Side-chain recognition between a nanobody and a bacterial NADH dehydrogenase protein

An arginine projects from a surface loop of the target, an NADH dehydrogenase protein from Gammaproteobacteria. Its side chain offers a partner both a positive charge and a surface to pack against, and it shares the site with a glycine-rich loop and the charged helix that follows. The binder is a nanobody. All complexes here are computed models, and every binding outcome is a prediction drawn from them.

Target sequence: MKILVAGSHGQIGQRLIKAIAESEHTSVAMIRSAGQAPEMTALGAHETVIADLEDDCSEALANVDTVVFTAGSGGHTPPEKTEDVDRHGAISLIDQAVANGVQRFIMVSAMNADTPEKGPESMRHYFEAKKAADDRLRAAGLDYTIVRPGKLTNDAGTGNIELAESLGRTGEITRDDVATLLLALVDEPASYNRTLEVLAGDTPIAEAIESLQGL

Starting nanobody, numbered sequentially along the chain: QVQLVESGGGSVQAGGSLRLSCAASGKTDSIDDMGWFRQAPGKEREGVAALITSSGKAYYADSVKGRFTVSLDNAKNTVYLQMNSLKPEDTALYYCAARNNGDDGFFDPEEWNYWGQGTQVTVSA

The two are predicted to dock like this:
């Protein structure tokens, strides 16, 4: 597949670009400026495209099979920026994917998006923004997958996760393992139209994905 | 590979104004975000104002909204902080910062790669 990576210069995005380069898929790295292109190319991006989530993304969406949205504001971020990226930027790209006929869309969301009160009060606006984007994606008529990781860490990936529609617990997961999971879901029909929580665990990623087929 | 040099700090009375400058040099074409953090005595370093270099879009801590303005001169690779209506609570060491892996944690000091040495701002009552 040809995969547009939104947020490609971010920490999950860079890991995903590198993972795609080692696969049969090709990537289009969505970048904010020409200065980011050499780094994306060095990581193995097949193409780069300059686009801002708040602007017309038609060029970025041209001739791609799939969008993976990895942009995010996280904690310690002014609420206005969370609104710009996690709510409005995400919804804008979803709507533009529909308008440009891109049928496959994978969203990196967050645990607690449906239950913001279970997270820290300082993060409630973040989870609400993620929920708004998730809700729009579910209603867009796309072949979507929503991935809700726990707290992200930068440790080396283990290749082992726990993946389900609801895990009933909180925890952490490495950005490496999230990127590996995102790539494996791109052409996995069992993941279509699902909202999945993911944490570090004891199950190899491929085996965890196989478990979705029984649902 | 990016160097940041601040200037413009000093002492003023409450209600006064100062303008800080930060010149960036080195491998600046990959910089995603630039801005200002501050650290008051006995406190943790906190985000004040920062912007996305590609769009110029700026964001502010609640405590400085309407009083401070961050701006960028791309031709000079220089970010500015205009500080108006200064209060004694604004007294701090002000740091210029930049990052090249802009993602989450826009006001989290741990998510920023490059730092200046800091310039002192003192606001007397």
């Amino acid at each position: 597949m040809k995969i547009l990576v939104a947020g490609s210069h971010g920490q999950i995005g860079q890991r995903l670009i590198k993972a795609i380069a080692e696969s049969e898929h090709t990537s289009v790295a969505m970048i904010r400026s020409a200065g980011q292109a050499p780094e994306m190319t060095a990581l193995g991006a097949h193409e780069t495209v300059i686009a801002d989530l708040e602007d017309d993304c038609s060029e970025a969406l041209a001739n791609v099979d799939t969008v993976v949205f990895t942009a995010g504001s996280g904690g310690h971020t002014p609420p206005e920026k969370t609104e710009d990226v996690d709510r409005h930027g995400a919804i804008s790209l979803i709507d533009q994917a529909v308008a440009n006929g891109v049928q496959r869309f994978i969203m990196v969301s967050a645990m607690n998006a449906d239950t913001p009160e279970k997270g820290p009060e300082s993060m409630r606006h973040y989870f609400e923004a993620k929920k708004a984007a998730d809700d729009r994606l579910r209603a867009a008529g796309l072949d979507y997958t929503i991935v809700r990781p726990g707290k992200l860490t930068n440790d080396a990936g283990t290749g082992n996760i726990e993946l389900a529609e609801s895990l009933g617990r909180t925890g952490e997961i490495t950005r490496d393992d999230v990127a590996t999971l995102l790539l494996a879901l791109v052409d996995e029909p069992a993941s279509y139209n699902r909202t999945l929580e993911v944490l570090a665990g004891d199950t190899p990623i491929a085996e965890a994905i196989e478990s979705l087929q029984g649902l | 590979q990016v160097q940041l040099v601040e200037s413009g700090g000093g002492s003023v009375q409450a209600g006064g104004s100062l303008r800080l400058s930060c010149a960036a040099s080195g491998k600046t074409d990959s910089i995603d975000d630039m801005g200002w953090f501050r650290q008051a005595p006995g406190k943790e370093r906190e985000g004040v104002a920062a912007l996305i270099t590609s769009s110029g879009k700026a964001y502010y801590a609640d405590s400085v909204k309407g009083r401070f303005t961050v701006s960028l001169d791309n031709a000079k690779n220089t970010v500015y902080l205009q500080m108006n209506s200064l209060k004694p609570e604004d007294t701090a060491l002000y740091y210029c910062a930049a990052r090249n892996n802009g993602d989450d944690g826009f006001f989290d000091p741990e998510e920023w790669n490059y730092w200046g040495q800091g310039t002192q701002v003192t606001v007397s009552a």

Each variant is made from the working design, the best so far, which is initially the starting nanobody. Edits always refer to the binder.

K57N replaces a CDR2 lysine that forms a salt bridge with target Asp84. The short version for K57N is likely worse binding. Asn57 makes no lasting contact, presumably because it lacks both the reach and the charge of lysine.

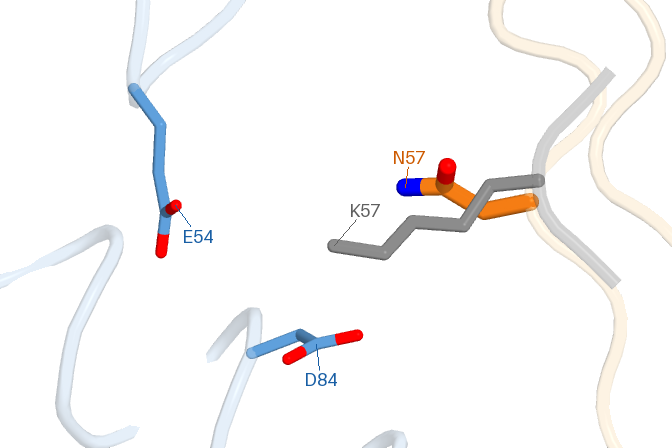
K57N, with the old side chain gray, the new one orange, and target Glu54 and Asp84 blue. These views use one predicted model apiece and draw its polar contacts as dashes; a bond that most other predictions lack is treated as absent in the text.

F106R changes a CDR3 phenylalanine that lies against target Thr77, Pro78 and Lys81, with backbone hydrogen bonds to His76 and Thr77. This variant is predicted to be a far weaker binder than the working design. No reliable bound arrangement emerges; a positive charge may be unwelcome beside target Lys81.

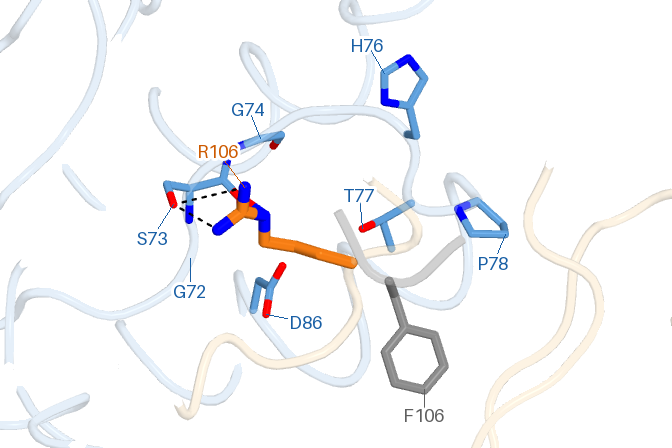
F106R beside target His76, Thr77 and Pro78.

D29S alters a CDR1 aspartate that only grazes target Ser33, Gly35 and Gln36. In essence, the edit leaves predicted binding where it was, and it is not kept. Ser29 brushes target Gly35, suggesting a peripheral position.

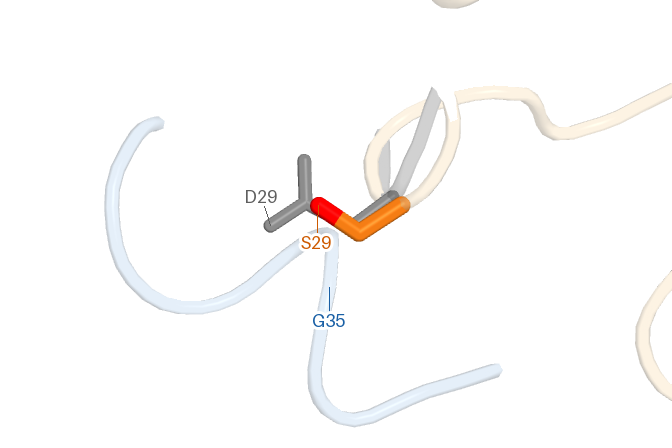
D29S near target Gly35.

F106A removes the ring that rests on target Thr77, Pro78 and Lys81. In short, binding is likely far worse. Ala106 retains both backbone hydrogen bonds but loses the packing, which implies that the side chain itself contributes heavily.

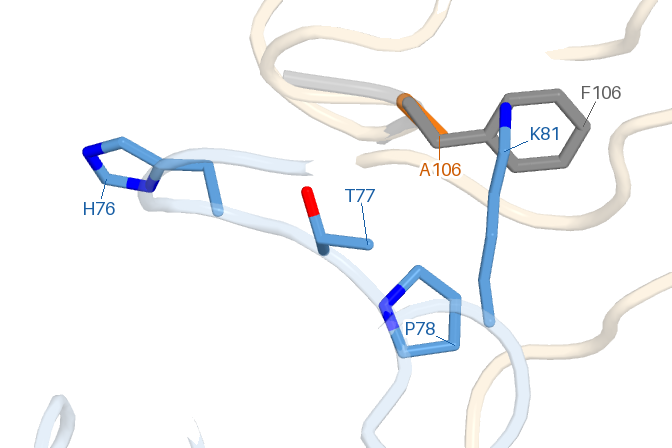
F106A with target His76, Thr77, Pro78 and Lys81.

Y59E, N101G and G102R come together. Binder Tyr59 lies across target Pro78, Glu80, Lys81 and Asp84 and hydrogen-bonds to Asp84, while binder Asn101 and Gly102 skim the region around target His9. The variant is expected to bind far more weakly than the working design. Its placement is uncertain. Glutamate near two target acids is a plausible liability, but no edit is isolated.

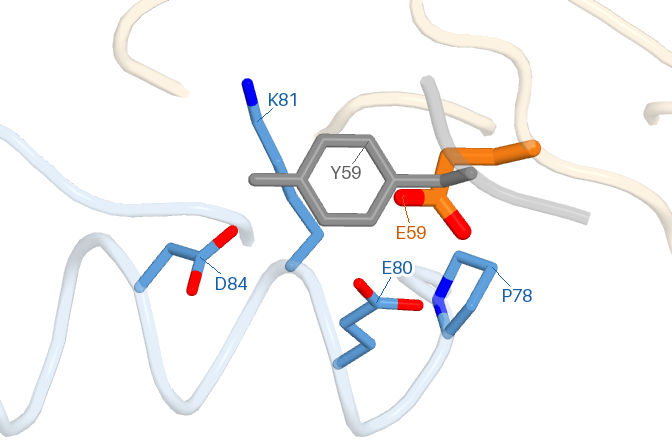
Y59E with target Pro78, Glu80, Lys81 and Asp84.

S54G, N100T and G105F change a serine resting on target Arg32, an asparagine whose backbone bonds to target His9, and a glycine whose backbone bonds to target Ser73 and Thr77. Together they push predicted binding sharply downward. Phe105 meets target Gly74 and Gly75, but the Ser54 contact and those bonds to His9 and Thr77 disappear. So do the salt bridges from binder Asp32 and Asp104 to target Arg32 and Arg175, suggesting a wider disturbance.

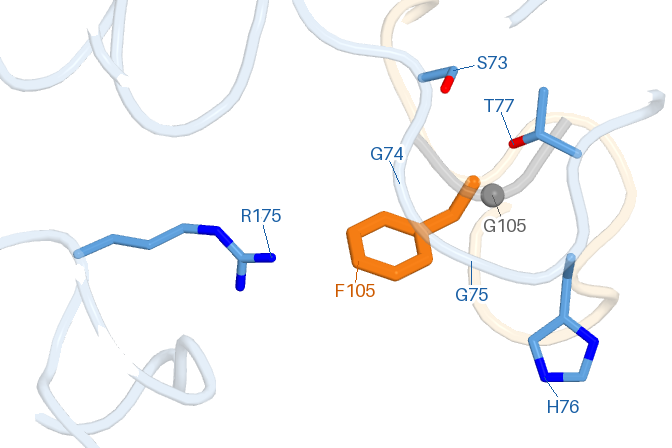
G105F beside target Ser73 through Thr77 and Arg175.

D29N, Y59H and F107Y alter the peripheral aspartate, the tyrosine bonded to target Asp84, and a phenylalanine that touches target Pro78 and pairs with the His76 backbone. The short version is likely far worse binding. The complex cannot be modelled with confidence, so contacts offer no explanation.

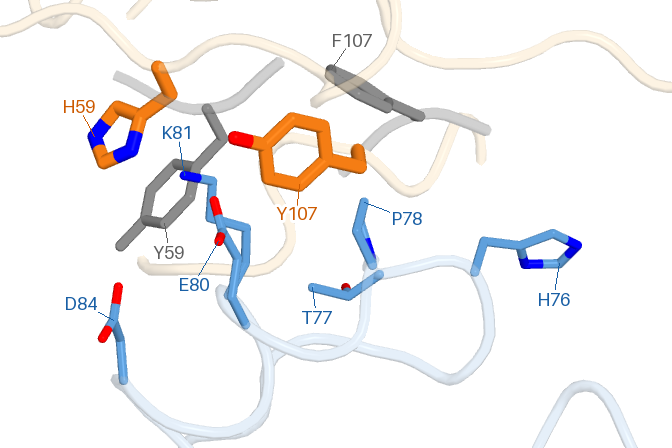
F107Y and Y59H with target His76, Pro78, Glu80 and Asp84.

N100E, N101F and G105R replace the two asparagines near target His9 and the glycine bonded to target Ser73 and Thr77. This variant is a weaker predicted binder than the working design. Phe101 gains packing against target His9 and Gln14, but Glu100 approaches the like charge of target Glu39, and Arg105 loses the Thr77 bond. Either cost might outweigh the gain.

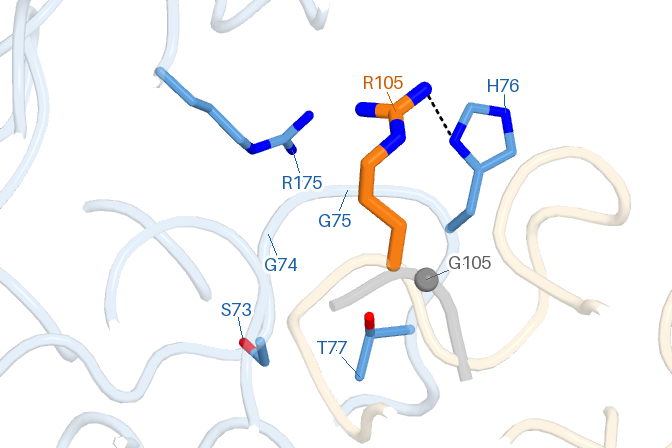
G105R beside target Ser73 through Thr77 and Arg175.

I52L, N101S and D104Y change an isoleucine against target Arg32, an asparagine grazing target His9 and Gln14, and an aspartate that touches target Ser73 and pairs with Arg175. The combination pushes predicted binding upward and becomes the working design. Leu52 keeps the Arg32 contact, Ser101 hydrogen-bonds to the His9 backbone, and Tyr104 gives up the salt bridge for glancing contacts. The serine's new bond may help, although credit cannot be divided among the edits.

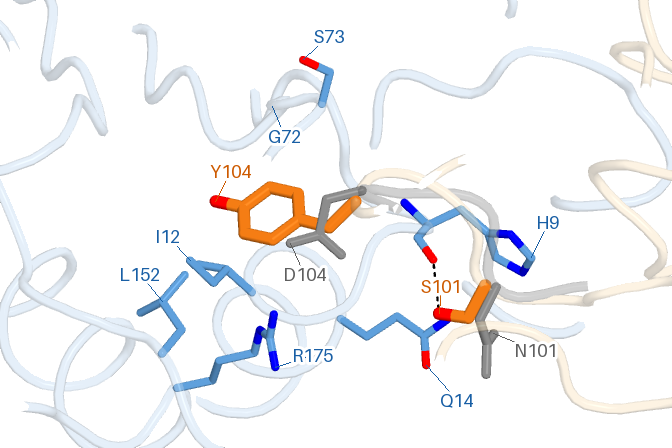
D104Y and N101S with target His9, Gln14, Ser73 and Arg175.

D29L, D32Q and Y104R replace two lightly engaged residues and binder Asp32, which forms a salt bridge with target Arg32 and hydrogen bonds with His9 and Gln36. In short, there is likely no change, and the edits are dropped. Gln32 loses the bridge but bonds to target Ser33 and Gln36. Arg104 lies on target Gly74, near the like charge of Arg175. Gains and losses may cancel.

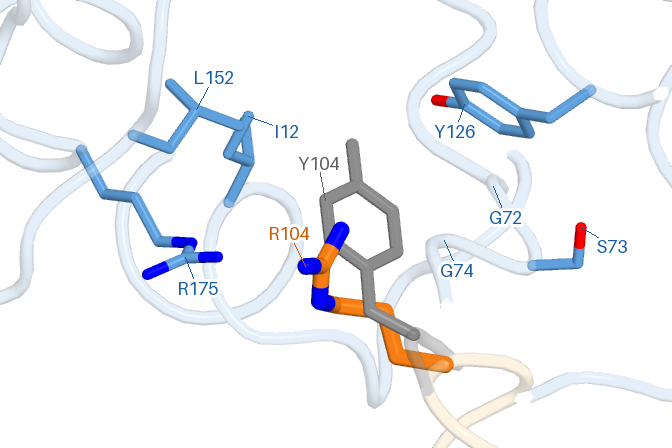
Y104R with target Gly74, Tyr126, Leu152 and Arg175.

N100V, Y104D and D108F alter the asparagine bonded to target His9, the tyrosine skimming target Gly72 through Gly74, and an aspartate against target His76. The variant is predicted to bind far more weakly than the working design. Asp104 recovers its bridge to target Arg175 and Phe108 still meets His76, but Val100 loses the His9 bond. Branching close to the backbone may distort CDR3 there, though the edit is not tested alone.

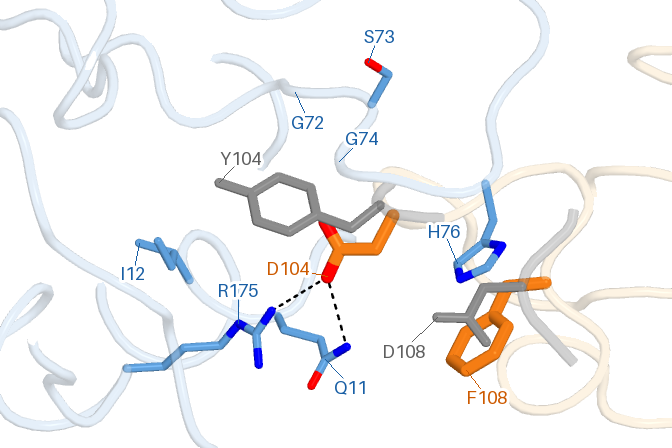
Y104D and D108F with target Ser73, His76 and Arg175.

D29G removes a side chain at the fringe of target Gly35. Basically, it moves predicted binding nowhere, and it is not retained. Gly29 makes the same faint contact, again suggesting that little depends on this position.

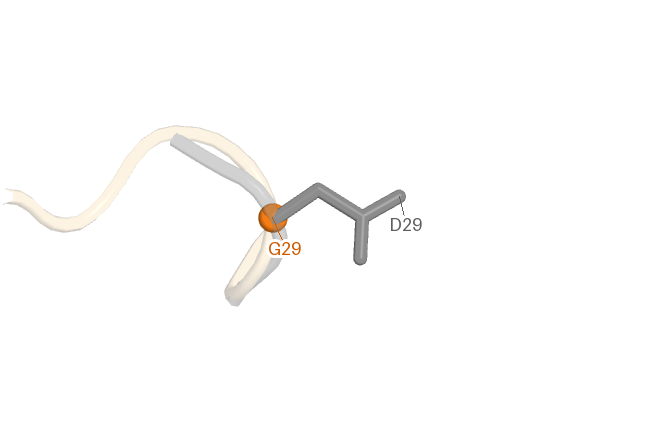
D29G, with no target residue near enough to be drawn.

D33H, S54I and Y104Q replace a CDR1 aspartate that forms a salt bridge with target Arg32, the CDR2 serine resting on that arginine, and the tyrosine beside the target's glycine-rich loop. The short version is far worse predicted binding. His33 trades the bridge for a hydrogen bond to target Lys81, Ile54 only grazes Arg32, and binder Asp32 loses its bond to target His9. Gln104 meets target Gln11 and bonds to the Gly72 backbone, but the looser hold around Arg32 probably matters more.

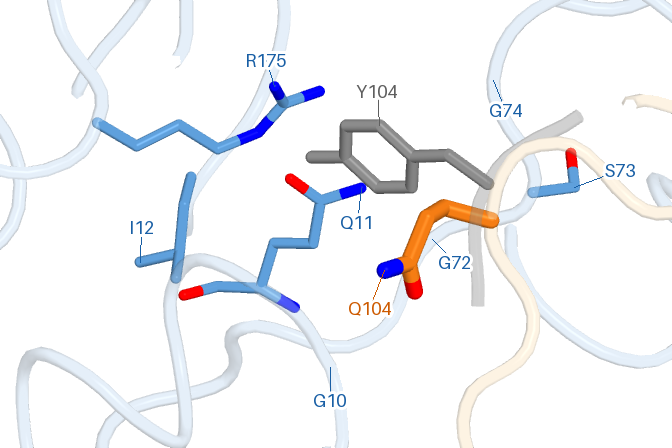
Y104Q with target Gln11, Gly72 through Gly74 and Arg175.

G102V enlarges a CDR3 glycine that grazes target Arg32. This variant is a weaker predicted binder than the working design. Val102 only brushes target His9, Gly10 and Arg32, while binder Asp32 loses its bond to His9 and binder Ser54 its packing on Arg32. Added bulk or reduced backbone freedom probably displaces these neighbours.

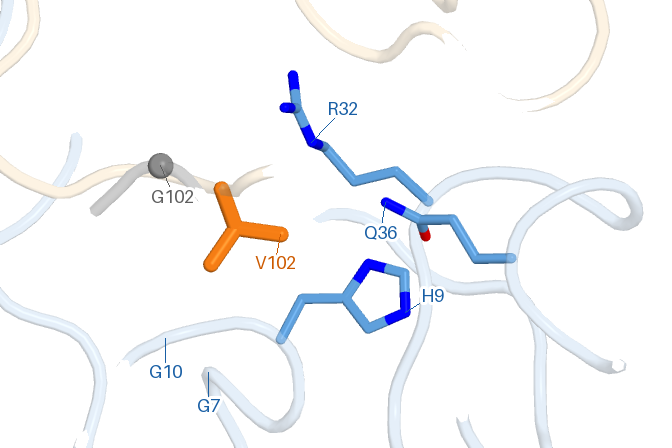
G102V among target His9, Gly10, Arg32 and Gln36.

Y104L replaces the ring that lightly touches target Gly72, Ser73, Gly74 and Arg175. The edit pushes predicted binding downward. Leu104 does pack against Ser73, so the contacts alone do not explain the loss. A flat ring may suit this glycine-rich surface better than a branched chain.

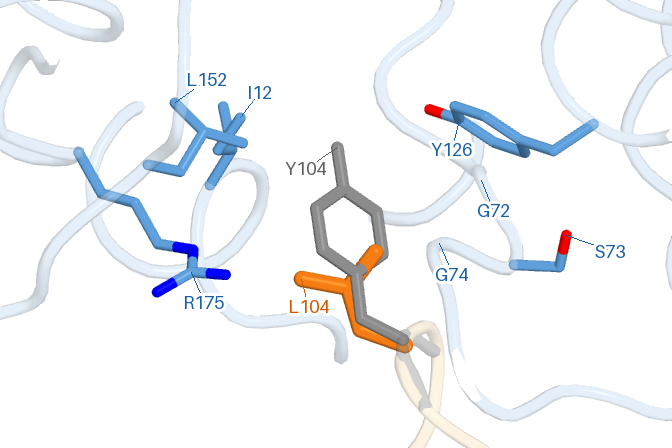
Y104L with target Gly72 through Gly74, Tyr126 and Leu152.

D32E lengthens the binder acid that engages target His9, Arg32 and Gln36. In short, no change in binding is expected, and aspartate stays. Glu32 loses His9 but holds the Arg32 salt bridge and the Gln36 hydrogen bond, which appears to be enough.

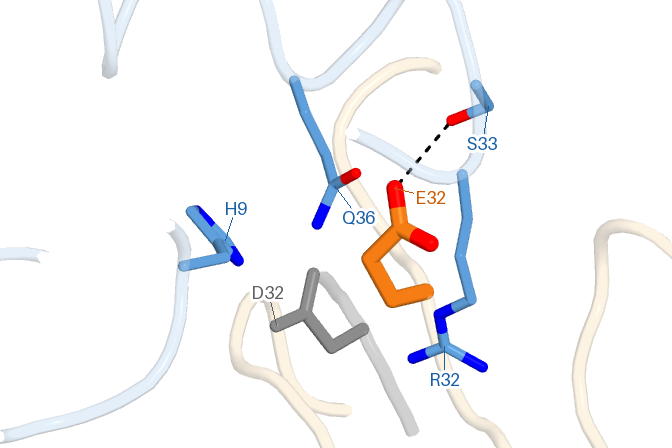
D32E with target His9, Arg32, Ser33 and Gln36.

Y104W exchanges the tyrosine skimming target Gly72 through Gly74 and Arg175 for a larger aromatic residue. This variant is predicted to be a stronger binder than the working design, and takes its place. Trp104 lies against that loop, reaches target Tyr126 and Leu152, and forms a backbone hydrogen bond with Gly72. The broad indole probably covers nonpolar surface that the other residues tried here cannot span.

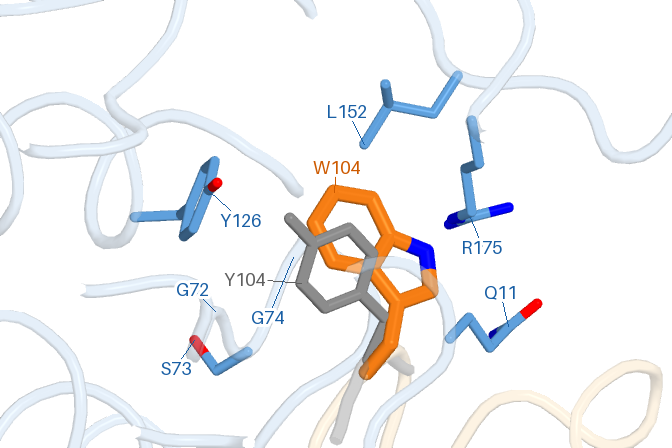
Y104W with target Gly72 through Gly74, Tyr126 and Leu152.

S30T, Y59W and F106L change a serine with no stable contact and two rings that both rest on target Pro78 and Lys81. Together they push predicted binding downward. Trp59 keeps a hydrogen bond to target Asp84 but no longer packs against it, Leu106 loses packing on target Thr77, and binder Asp33 loses its bridge to target Arg32. New salt bridges elsewhere apparently fail to compensate.

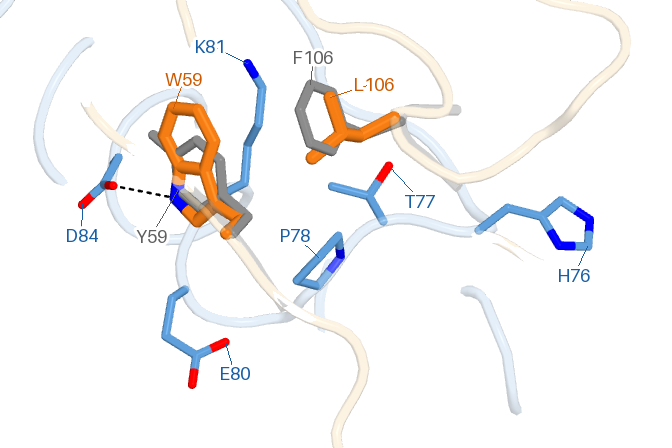
Y59W and F106L with target Thr77, Pro78, Lys81 and Asp84.

The best design overall carries I52L, N101S and D104W relative to the starting nanobody, and is predicted to bind far better than it.

Final sequence: QVQLVESGGGSVQAGGSLRLSCAASGKTDSIDDMGWFRQAPGKEREGVAALLTSSGKAYYADSVKGRFTVSLDNAKNTVYLQMNSLKPEDTALYYCAARNSGDWGFFDPEEWNYWGQGTQVTVSA

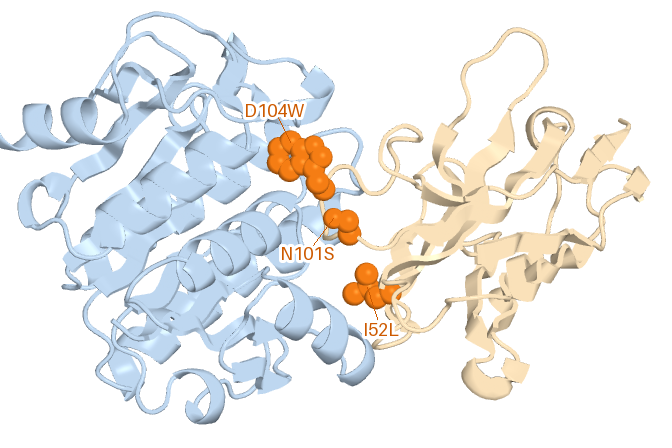
The final complex, with the target pale blue, the binder pale orange and the changed side chains as orange spheres.

Against this target, the predictions favor aromatic side chains along the glycine-rich loop and the helix after it: tryptophan at binder position 104, reaching target Tyr126 and Leu152, and phenylalanine at 106, resting on target Thr77, Pro78 and Lys81. Binder Tyr59 and Phe107 complete the cluster around target Pro78, although neither is tested alone. Complementary charges flank these rings, with binder Lys57 facing target Glu80 and Asp84, and acids at binder positions 32 and 33 holding target Arg32.

The predictions disfavor alanine or arginine at binder position 106, leucine at 104, loss of the lysine at 57 and added bulk at Gly102. Variants that replace binder Asn100 or Gly105, both of which make backbone hydrogen bonds in the starting complex, also fare poorly, though always alongside other edits. Binder position 29 appears free to vary.